# Editing a minibinder against a DUF4286 domain-containing protein

The target is a DUF4286 domain-containing protein from Bacteroidota.

Target sequence: MIIYNVTTKITNNIHDRWLQWIKEEHIPEVMDTGLFHDFRMCRLLEQDDKEGPTYVIQYYTDTLENYHTYLQEHAPELRQKSYEQFGNQFVAFRTVMQVV

Starting binder: SSKGEFDVEEVEEILEEIAEKQPDSDLLEQVRHFLENNGNDAEELEKLMELRLNLREDILEKRGDEGAPREFDEEDVEWIKRILEVVRRARQ

Co-folded model of the target and the binder:
Amino acid sequence: MIIYNVTTKITNNIHDRWLQWIKEEHIPEVMDTGLFHDFRMCRLLEQDDKEGPTYVIQYYTDTLENYHTYLQEHAPELRQKSYEQFGNQFVAFRTVMQVV
Amino acid sequence: SSKGEFDVEEVEEILEEIAEKQPDSDLLEQVRHFLENNGNDAEELEKLMELRLNLREDILEKRGDEGAPREFDEEDVEWIKRILEVVRRARQ
Repeated sequence: MIIYNVTTKITNNIHDRWLQWIKEEHIPEVMDTGLFHDFRMCRLLEQDDKEGPTYVIQYYTDTLENYHTYLQEHAPELRQKSYEQFGNQFVAFRTVMQVV
Repeated sequence: SSKGEFDVEEVEEILEEIAEKQPDSDLLEQVRHFLENNGNDAEELEKLMELRLNLREDILEKRGDEGAPREFDEEDVEWIKRILEVVRRARQ
């Protein structure tokens, strides 16, 4: 099993709007690609949140090939939508992991 | 350059180096977006770069040194510091 892990720090002034958008629009769009069969979203606790909170979204798939298809065919468009909505009010860090 | 406005050419030279080594870097993409939409505001670019460093600290505290992804490896930190040097100089 492969996990596409996205860790995102967002500024305080966009928090409520981003949280609504991520849950109602972005995550559904990622899932609608058909390349991931499940997801989990968490907030990181015990962080320096002065500038804003940090969230982790994990998308689950069976193969590394599905992840690479997502990166090549979907990720650029979906990331551009994030920049259009929120500009420079967030930063993200992306990892791919295998369940062992 | 006027106070509070960084020299765009200095930042673009750093971005060219990033593009040669990591053309799909999130740092590269975000700073390019900044330049296109925010111009040369030193305070705003400084805030963005500090936000990226803060995210890296959050990740390292939770994961340790195990296989940092390409976007947050040691080269990314050095590029962020170089950008910060340019913008902080513009603010003095």

All structures and binding outcomes here are computed predictions, and none has been measured experimentally.

## Trial 1: R52→P

R52→P is predicted to be severely damaging. In the starting binder, R52 in helix 3 rests against target V91, but the proline variant cannot be placed reliably on the target. Proline lacks the backbone NH that a helix needs, so it probably distorts this part of the binding surface. The starting binder remains the working design.

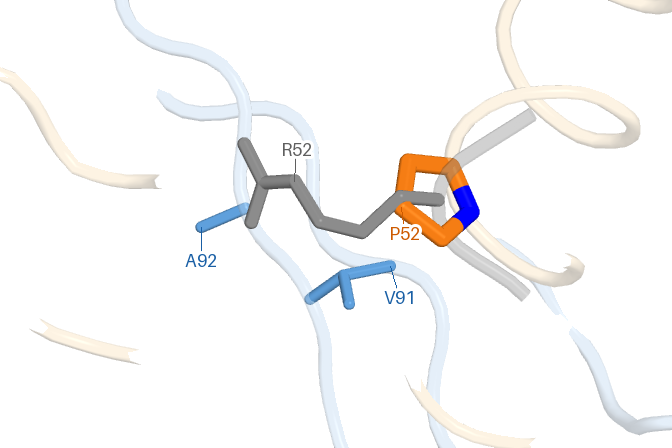
R52→P near target V91 and A92, with the variant laid onto the earlier pose, the old side chain gray, the new one orange and target residues blue. These views use one predicted model apiece and draw its polar contacts as dashes; a bond that most other predictions lack is treated as absent in the text.

## Trial 2: Q30→I

With Q30→I the modelled interaction gets weaker, and the edit is dropped. Binder Q30, in helix 2, lies against target Y83 and hydrogen bonds to the backbone of target F90. An isoleucine side chain cannot make that bond, a plausible cause of the loss, although the variant's position is too uncertain to read contacts from.

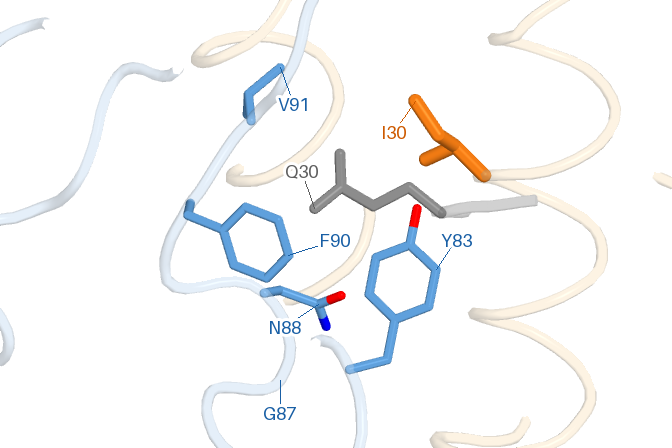
Q30→I with target Y83, G87, N88, F90 and V91.

## Trial 3: I59→F

I59→F is predicted to be tolerated, with no gain, so it is not kept. The isoleucine in helix 3 touches target T7 and F93, while phenylalanine touches only F93. Binder N54 also stops packing against target K9. Either hydrophobic side chain seems adequate here.

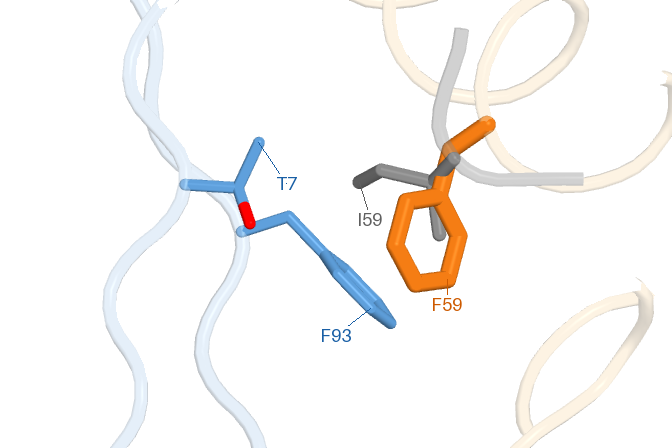
I59→F beside target T7 and F93.

## Trial 4: N54→S

N54→S makes the modelled interaction stronger and enters the working design. In helix 3, asparagine both touches and hydrogen bonds to target K9. Serine keeps the contact without the bond, and binder L51 loses touch with target E51. These losses do not explain the gain, though a smaller side chain may fit more easily beside the lysine.

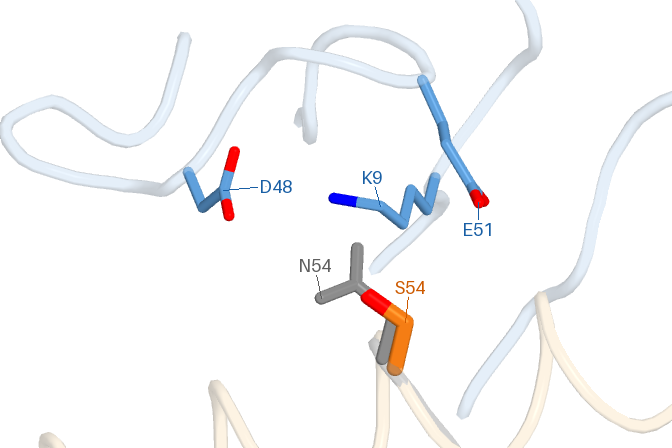
N54→S with target K9, D48 and E51.

## Trial 5: Q30→N + N38→E + G39→K + I59→F

Together, Q30→N + N38→E + G39→K + I59→F are predicted to be damaging, and none is kept. The shorter binder N30 only grazes target Y83 and V91 and lacks the bond to the target F90 backbone. Binder E38 loses the asparagine's hydrogen bond to target N88, loop position 39 still has no lasting contact, and F59 keeps target F93 but not T7.

Binder E29 gains a salt bridge to target R94 while losing a hydrogen bond to target Y83. The lost bonds may account for the result, but the blame cannot be assigned to one edit.

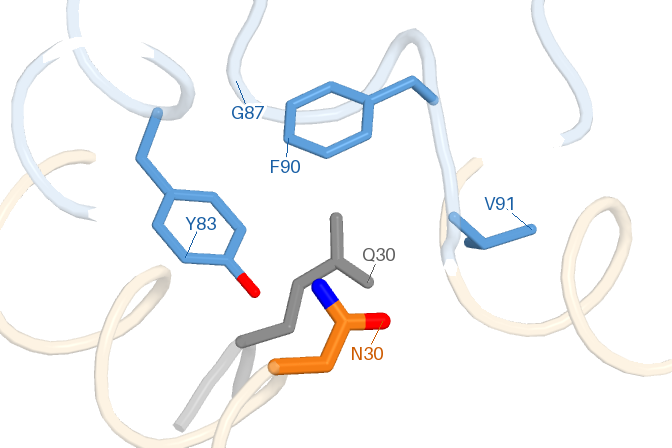
Q30→N with target Y83, G87, F90 and V91.

## Trial 6: E29→A

The modelled interaction gets weaker with E29→A, so glutamate stays. In the working design, this helix 2 residue lies against target R79 and Y83, forming a salt bridge with the first and a hydrogen bond with the second. Alanine touches both but can make neither bond, which probably explains the cost. Binder D26 also loses its hydrogen bond to the target R94 backbone.

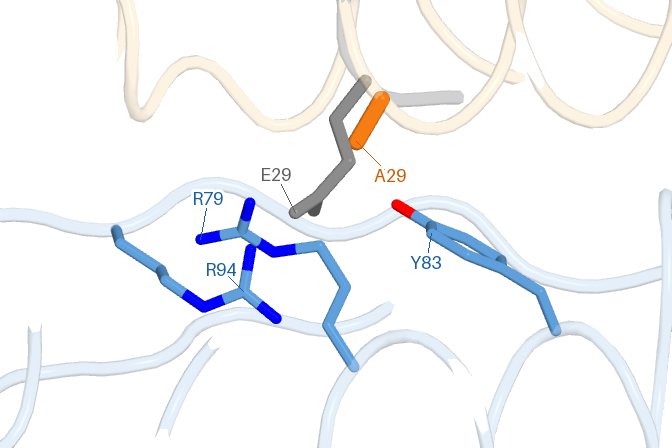
E29→A with target R79, Y83 and R94.

## Trial 7: E29→M + H33→I + F34→L + A68→M

E29→M + H33→I + F34→L + A68→M weakens the modelled interaction, and the set is discarded. Binder M29 touches target R79 and Y83 without glutamate's polar bonds, and I33 preserves the histidine's contact with that tyrosine. Binder L34 hardly reaches target N88, and M68 loses the alanine's contact with target F93.

Hydrogen bonds from binder D26 to the target R94 backbone and from binder N38 to target N88 also disappear. New contacts from binder E44, L51 and L55 apparently fail to compensate, though no edit's share is isolated.

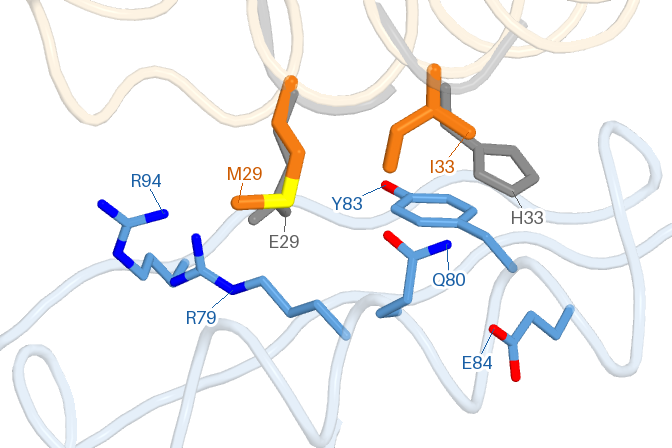
E29→M + H33→I with target R79, Q80, Y83, E84 and R94.

## Trial 8: G67→F

G67→F leaves the modelled interaction about the same and is not adopted. This loop glycine has no persistent target contact, and phenylalanine only brushes target M97. The ring probably buries too little surface in this pose to help.

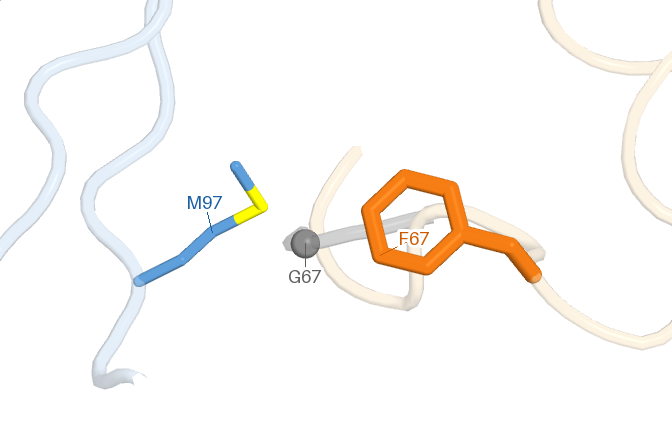
G67→F near target M97, with the old binder laid onto the new pose.

## Trial 9: R52→A

R52→A is predicted to be advantageous and is carried forward. Arginine lies against target V91 and hydrogen bonds to the backbone of target A92, whereas alanine just grazes the valine. Elsewhere, binder D26 gains contact with target F93 and binder E29 forms a salt bridge to target R94, although binder E50 comes near the like-charged target E51.

Removing a long, positive side chain may let helix 2 settle more favorably. Alanine also suits a helix, which suggests that proline's problem here is its backbone rather than the missing arginine.

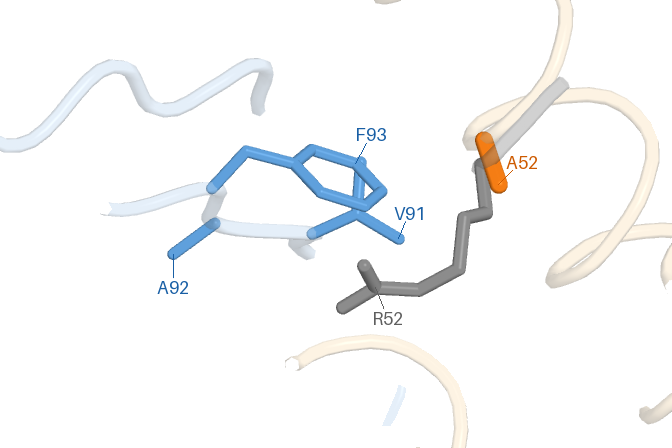
R52→A beside target V91, A92 and F93.

## Trial 10: E29→A

On the updated working design, E29→A makes the modelled interaction much weaker and is rejected. Glutamate now forms salt bridges with both target R79 and R94 and a hydrogen bond with target Y83. Alanine retains only packing against the tyrosine. Losing two salt bridges may be why the cost exceeds that in trial 6.

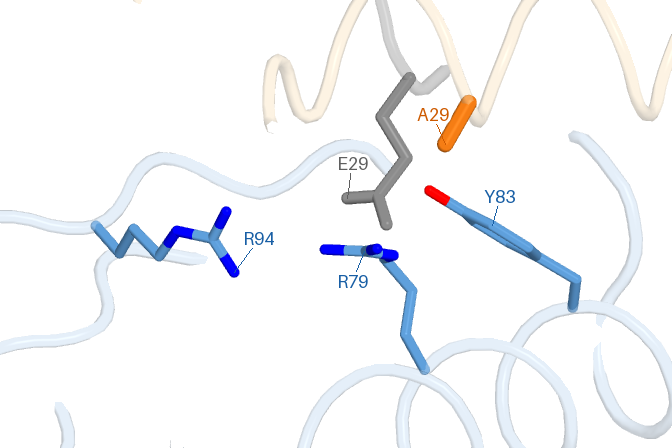
E29→A among target R79, Y83 and R94.

## Trial 11: L55→F

L55→F is predicted to be damaging, so leucine stays. From helix 3, leucine touches target K9 and V91, and phenylalanine adds target T7, T54 and F93. However, target K9 loses its salt bridge with binder D58 and its contact with binder S54. The larger ring may crowd the lysine's surroundings, at a cost that wider packing does not repay.

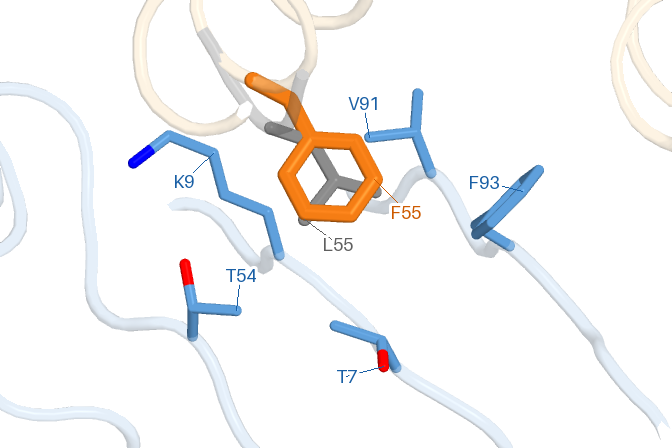
L55→F with target T7, K9, T54, V91 and F93.

## Trial 12: A68→V

With A68→V the modelled interaction gets stronger, and valine joins the working design. The loop alanine has no stable target contact at this stage. Valine lightly touches target L44, and binder L55 gains contact with target T7. So little direct contact suggests an indirect effect, perhaps from the branched side chain restricting the loop's shape.

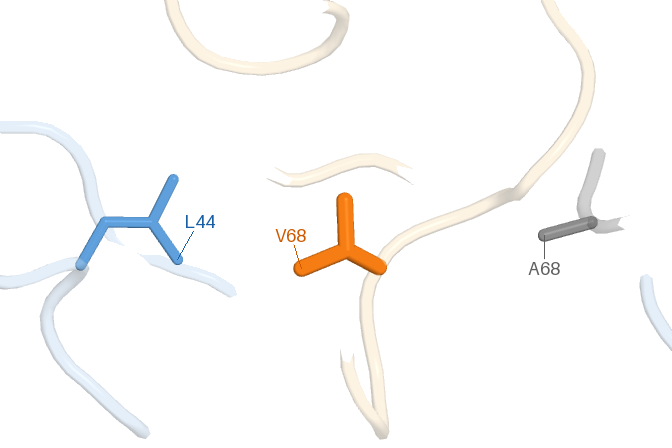
A68→V near target L44, with the old binder laid onto the new pose.

## Trial 13: L51→A

L51→A weakens the modelled interaction and is dropped. This helix 3 leucine reaches target K9, T11, E51, F90 and V91, of which alanine keeps only V91. Binder S54 also parts from target K9, and binder D58 loses a hydrogen bond to target T54. Leucine's bulk probably fills a space against the target's strands that a methyl group leaves open.

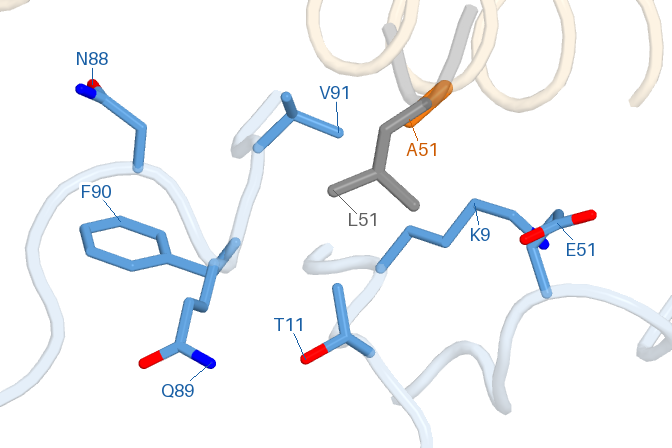
L51→A with target K9, T11, E51, N88, Q89, F90 and V91.

## Trial 14: S54→N

The reversal S54→N is predicted to be damaging, and serine remains. Serine touches target K9 and E51. Asparagine restores the hydrogen bond to the lysine, but neither it nor binder L51 packs against target E51. As in trial 4, the predictions favor the smaller residue over the extra bond, for reasons the contacts leave unclear.

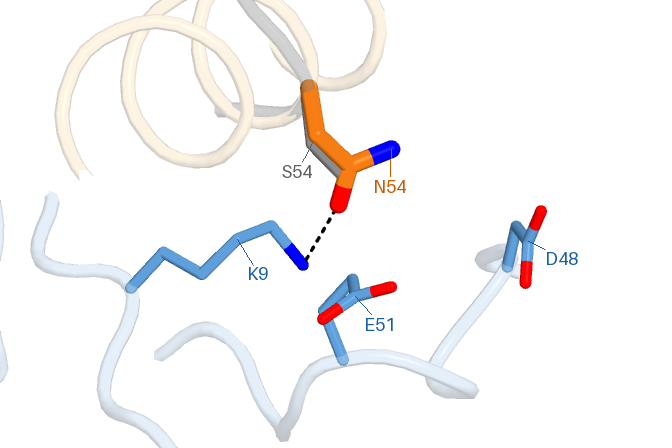
S54→N with target K9, D48 and E51.

## Trial 15: E29→A

E29→A, now alongside binder V68, is predicted to be severely damaging and is not kept. Alanine touches target R79 and Y83 but forfeits the salt bridges to target R79 and R94 and the hydrogen bond to the tyrosine. New backbone hydrogen bonds from binder D24 and Q30 appear unable to replace them.

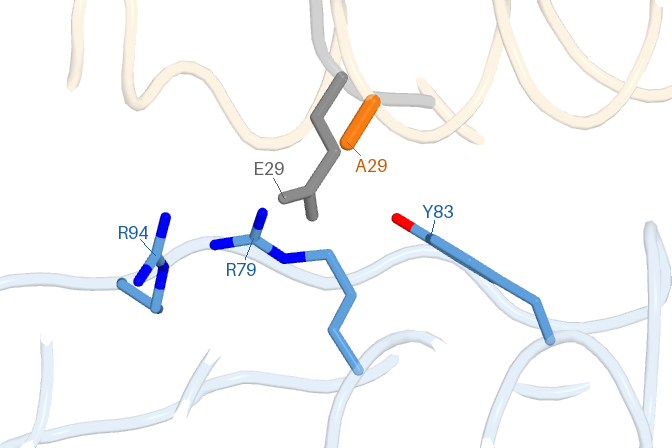
E29→A beside target R79, Y83 and R94.

## Trial 16: G67→F

The modelled interaction gets much weaker with G67→F on this working design, so glycine stays. Neither residue holds a contact with the target. Binder E29 loses its hydrogen bond to target Y83, while binder Q30 trades contact with target V91 for a bond to the target F90 backbone. These shifts hardly explain so large a loss, though replacing a flexible glycine may strain the loop when the ring finds nowhere to sit.

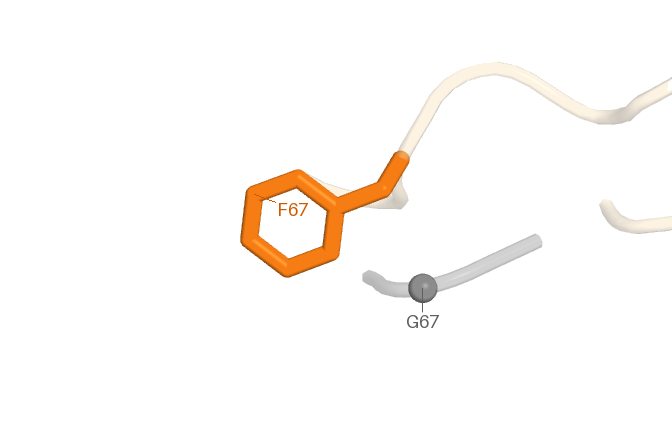
G67→F with the old binder laid onto the new pose and no target residue near enough to draw.

## Trial 17: S1→N + E29→A + G67→F + D73→L

S1→N + E29→A + G67→F + D73→L is predicted to be advantageous, and all four edits enter the working design. Binder F67 now nestles against target T7, L44, V56 and M97, and its backbone hydrogen bonds to target T95. In helix 4, binder L73 packs against target F93, which aspartate only skims. Binder A29 touches target R79 without glutamate's polar bonds, while binder Q30 gains hydrogen bonds to target Y83 and the F90 backbone. Position 1 has no lasting contact before or after.

E29→A and G67→F are each predicted to be severely damaging alone on the same background, so the gain depends on the combination. Leucine may help seat the neighboring loop, but no variant isolates that effect.

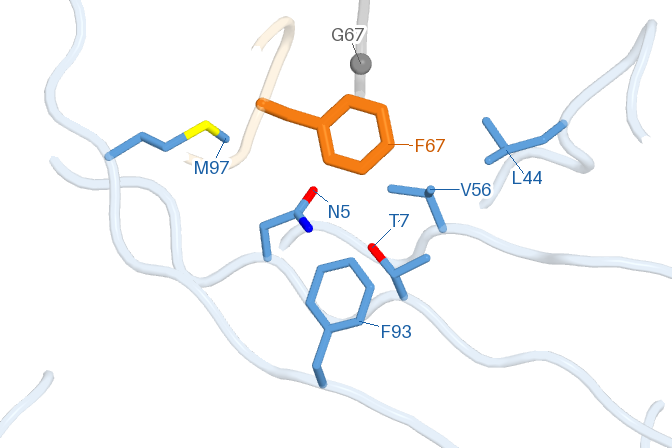
G67→F with target N5, T7, L44, V56, F93 and M97, the old binder laid onto the new pose.

## Trial 18: A29→Q

A29→Q is predicted to be tolerated but brings no improvement, and alanine stays. Glutamine replaces packing against target R79 with a hydrogen bond to it. A neutral bond may gain little over the bonds both partners could otherwise make with water.

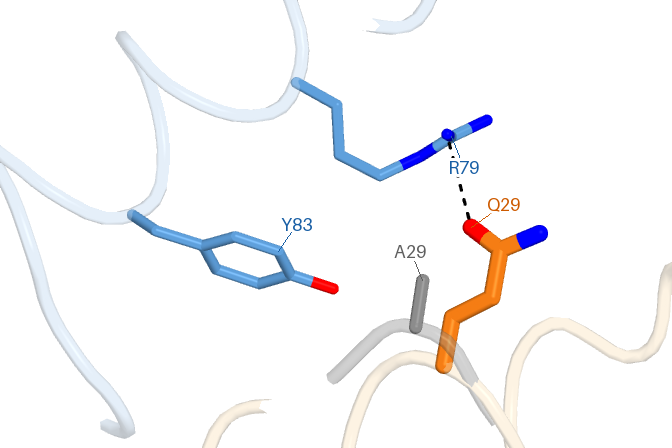
A29→Q with target R79 and Y83.

## The final design

The best design is that of trial 17, whose modelled interaction is much stronger than the starting binder's. It carries S1→N + E29→A + R52→A + N54→S + G67→F + A68→V + D73→L.

Final binder: NSKGEFDVEEVEEILEEIAEKQPDSDLLAQVRHFLENNGNDAEELEKLMELALSLREDILEKRGDEFVPREFLEEDVEWIKRILEVVRRARQ

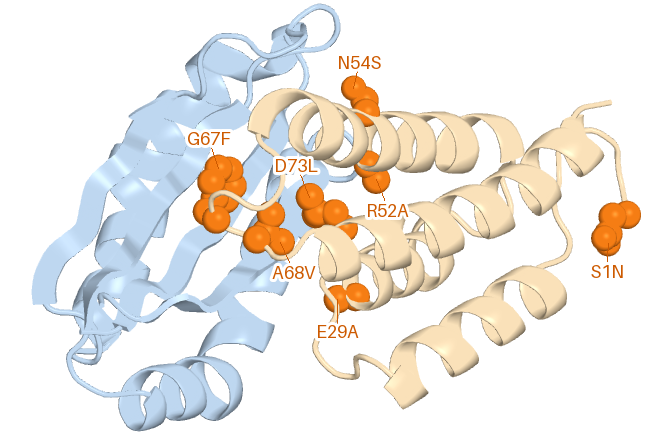
The final complex, with the target pale blue, the binder pale orange and side chains that differ from the start as orange spheres.

## What this target wants from a binder

The predictions favor hydrophobic side chains fitted to the target's strands. Binder L51 and L55 cover the area around target K9 and V91, and leucine is preferred over alanine at 51 and phenylalanine at 55. Small residues do best beside them, with alanine at 52 and serine at 54. Binder I59, V68, F72 and L73 gather around target F93, and position 59 also accepts phenylalanine. Binder F67 is favored only in the combination where it reaches target T7, L44, V56 and M97.

Along helix 2, the predictions favor polar partners. Binder D26 pairs with target R94, and glutamine at 30 has the length and amide group to reach the target F90 backbone. Glutamate at 29 suits target R79 and R94, and alanine or glutamine serves there only alongside the other edits of trial 17.

The predictions argue against proline in helix 3, crowding target K9, removing the charge at binder position 29 on its own, and adding a large loop residue that has no target surface to rest on.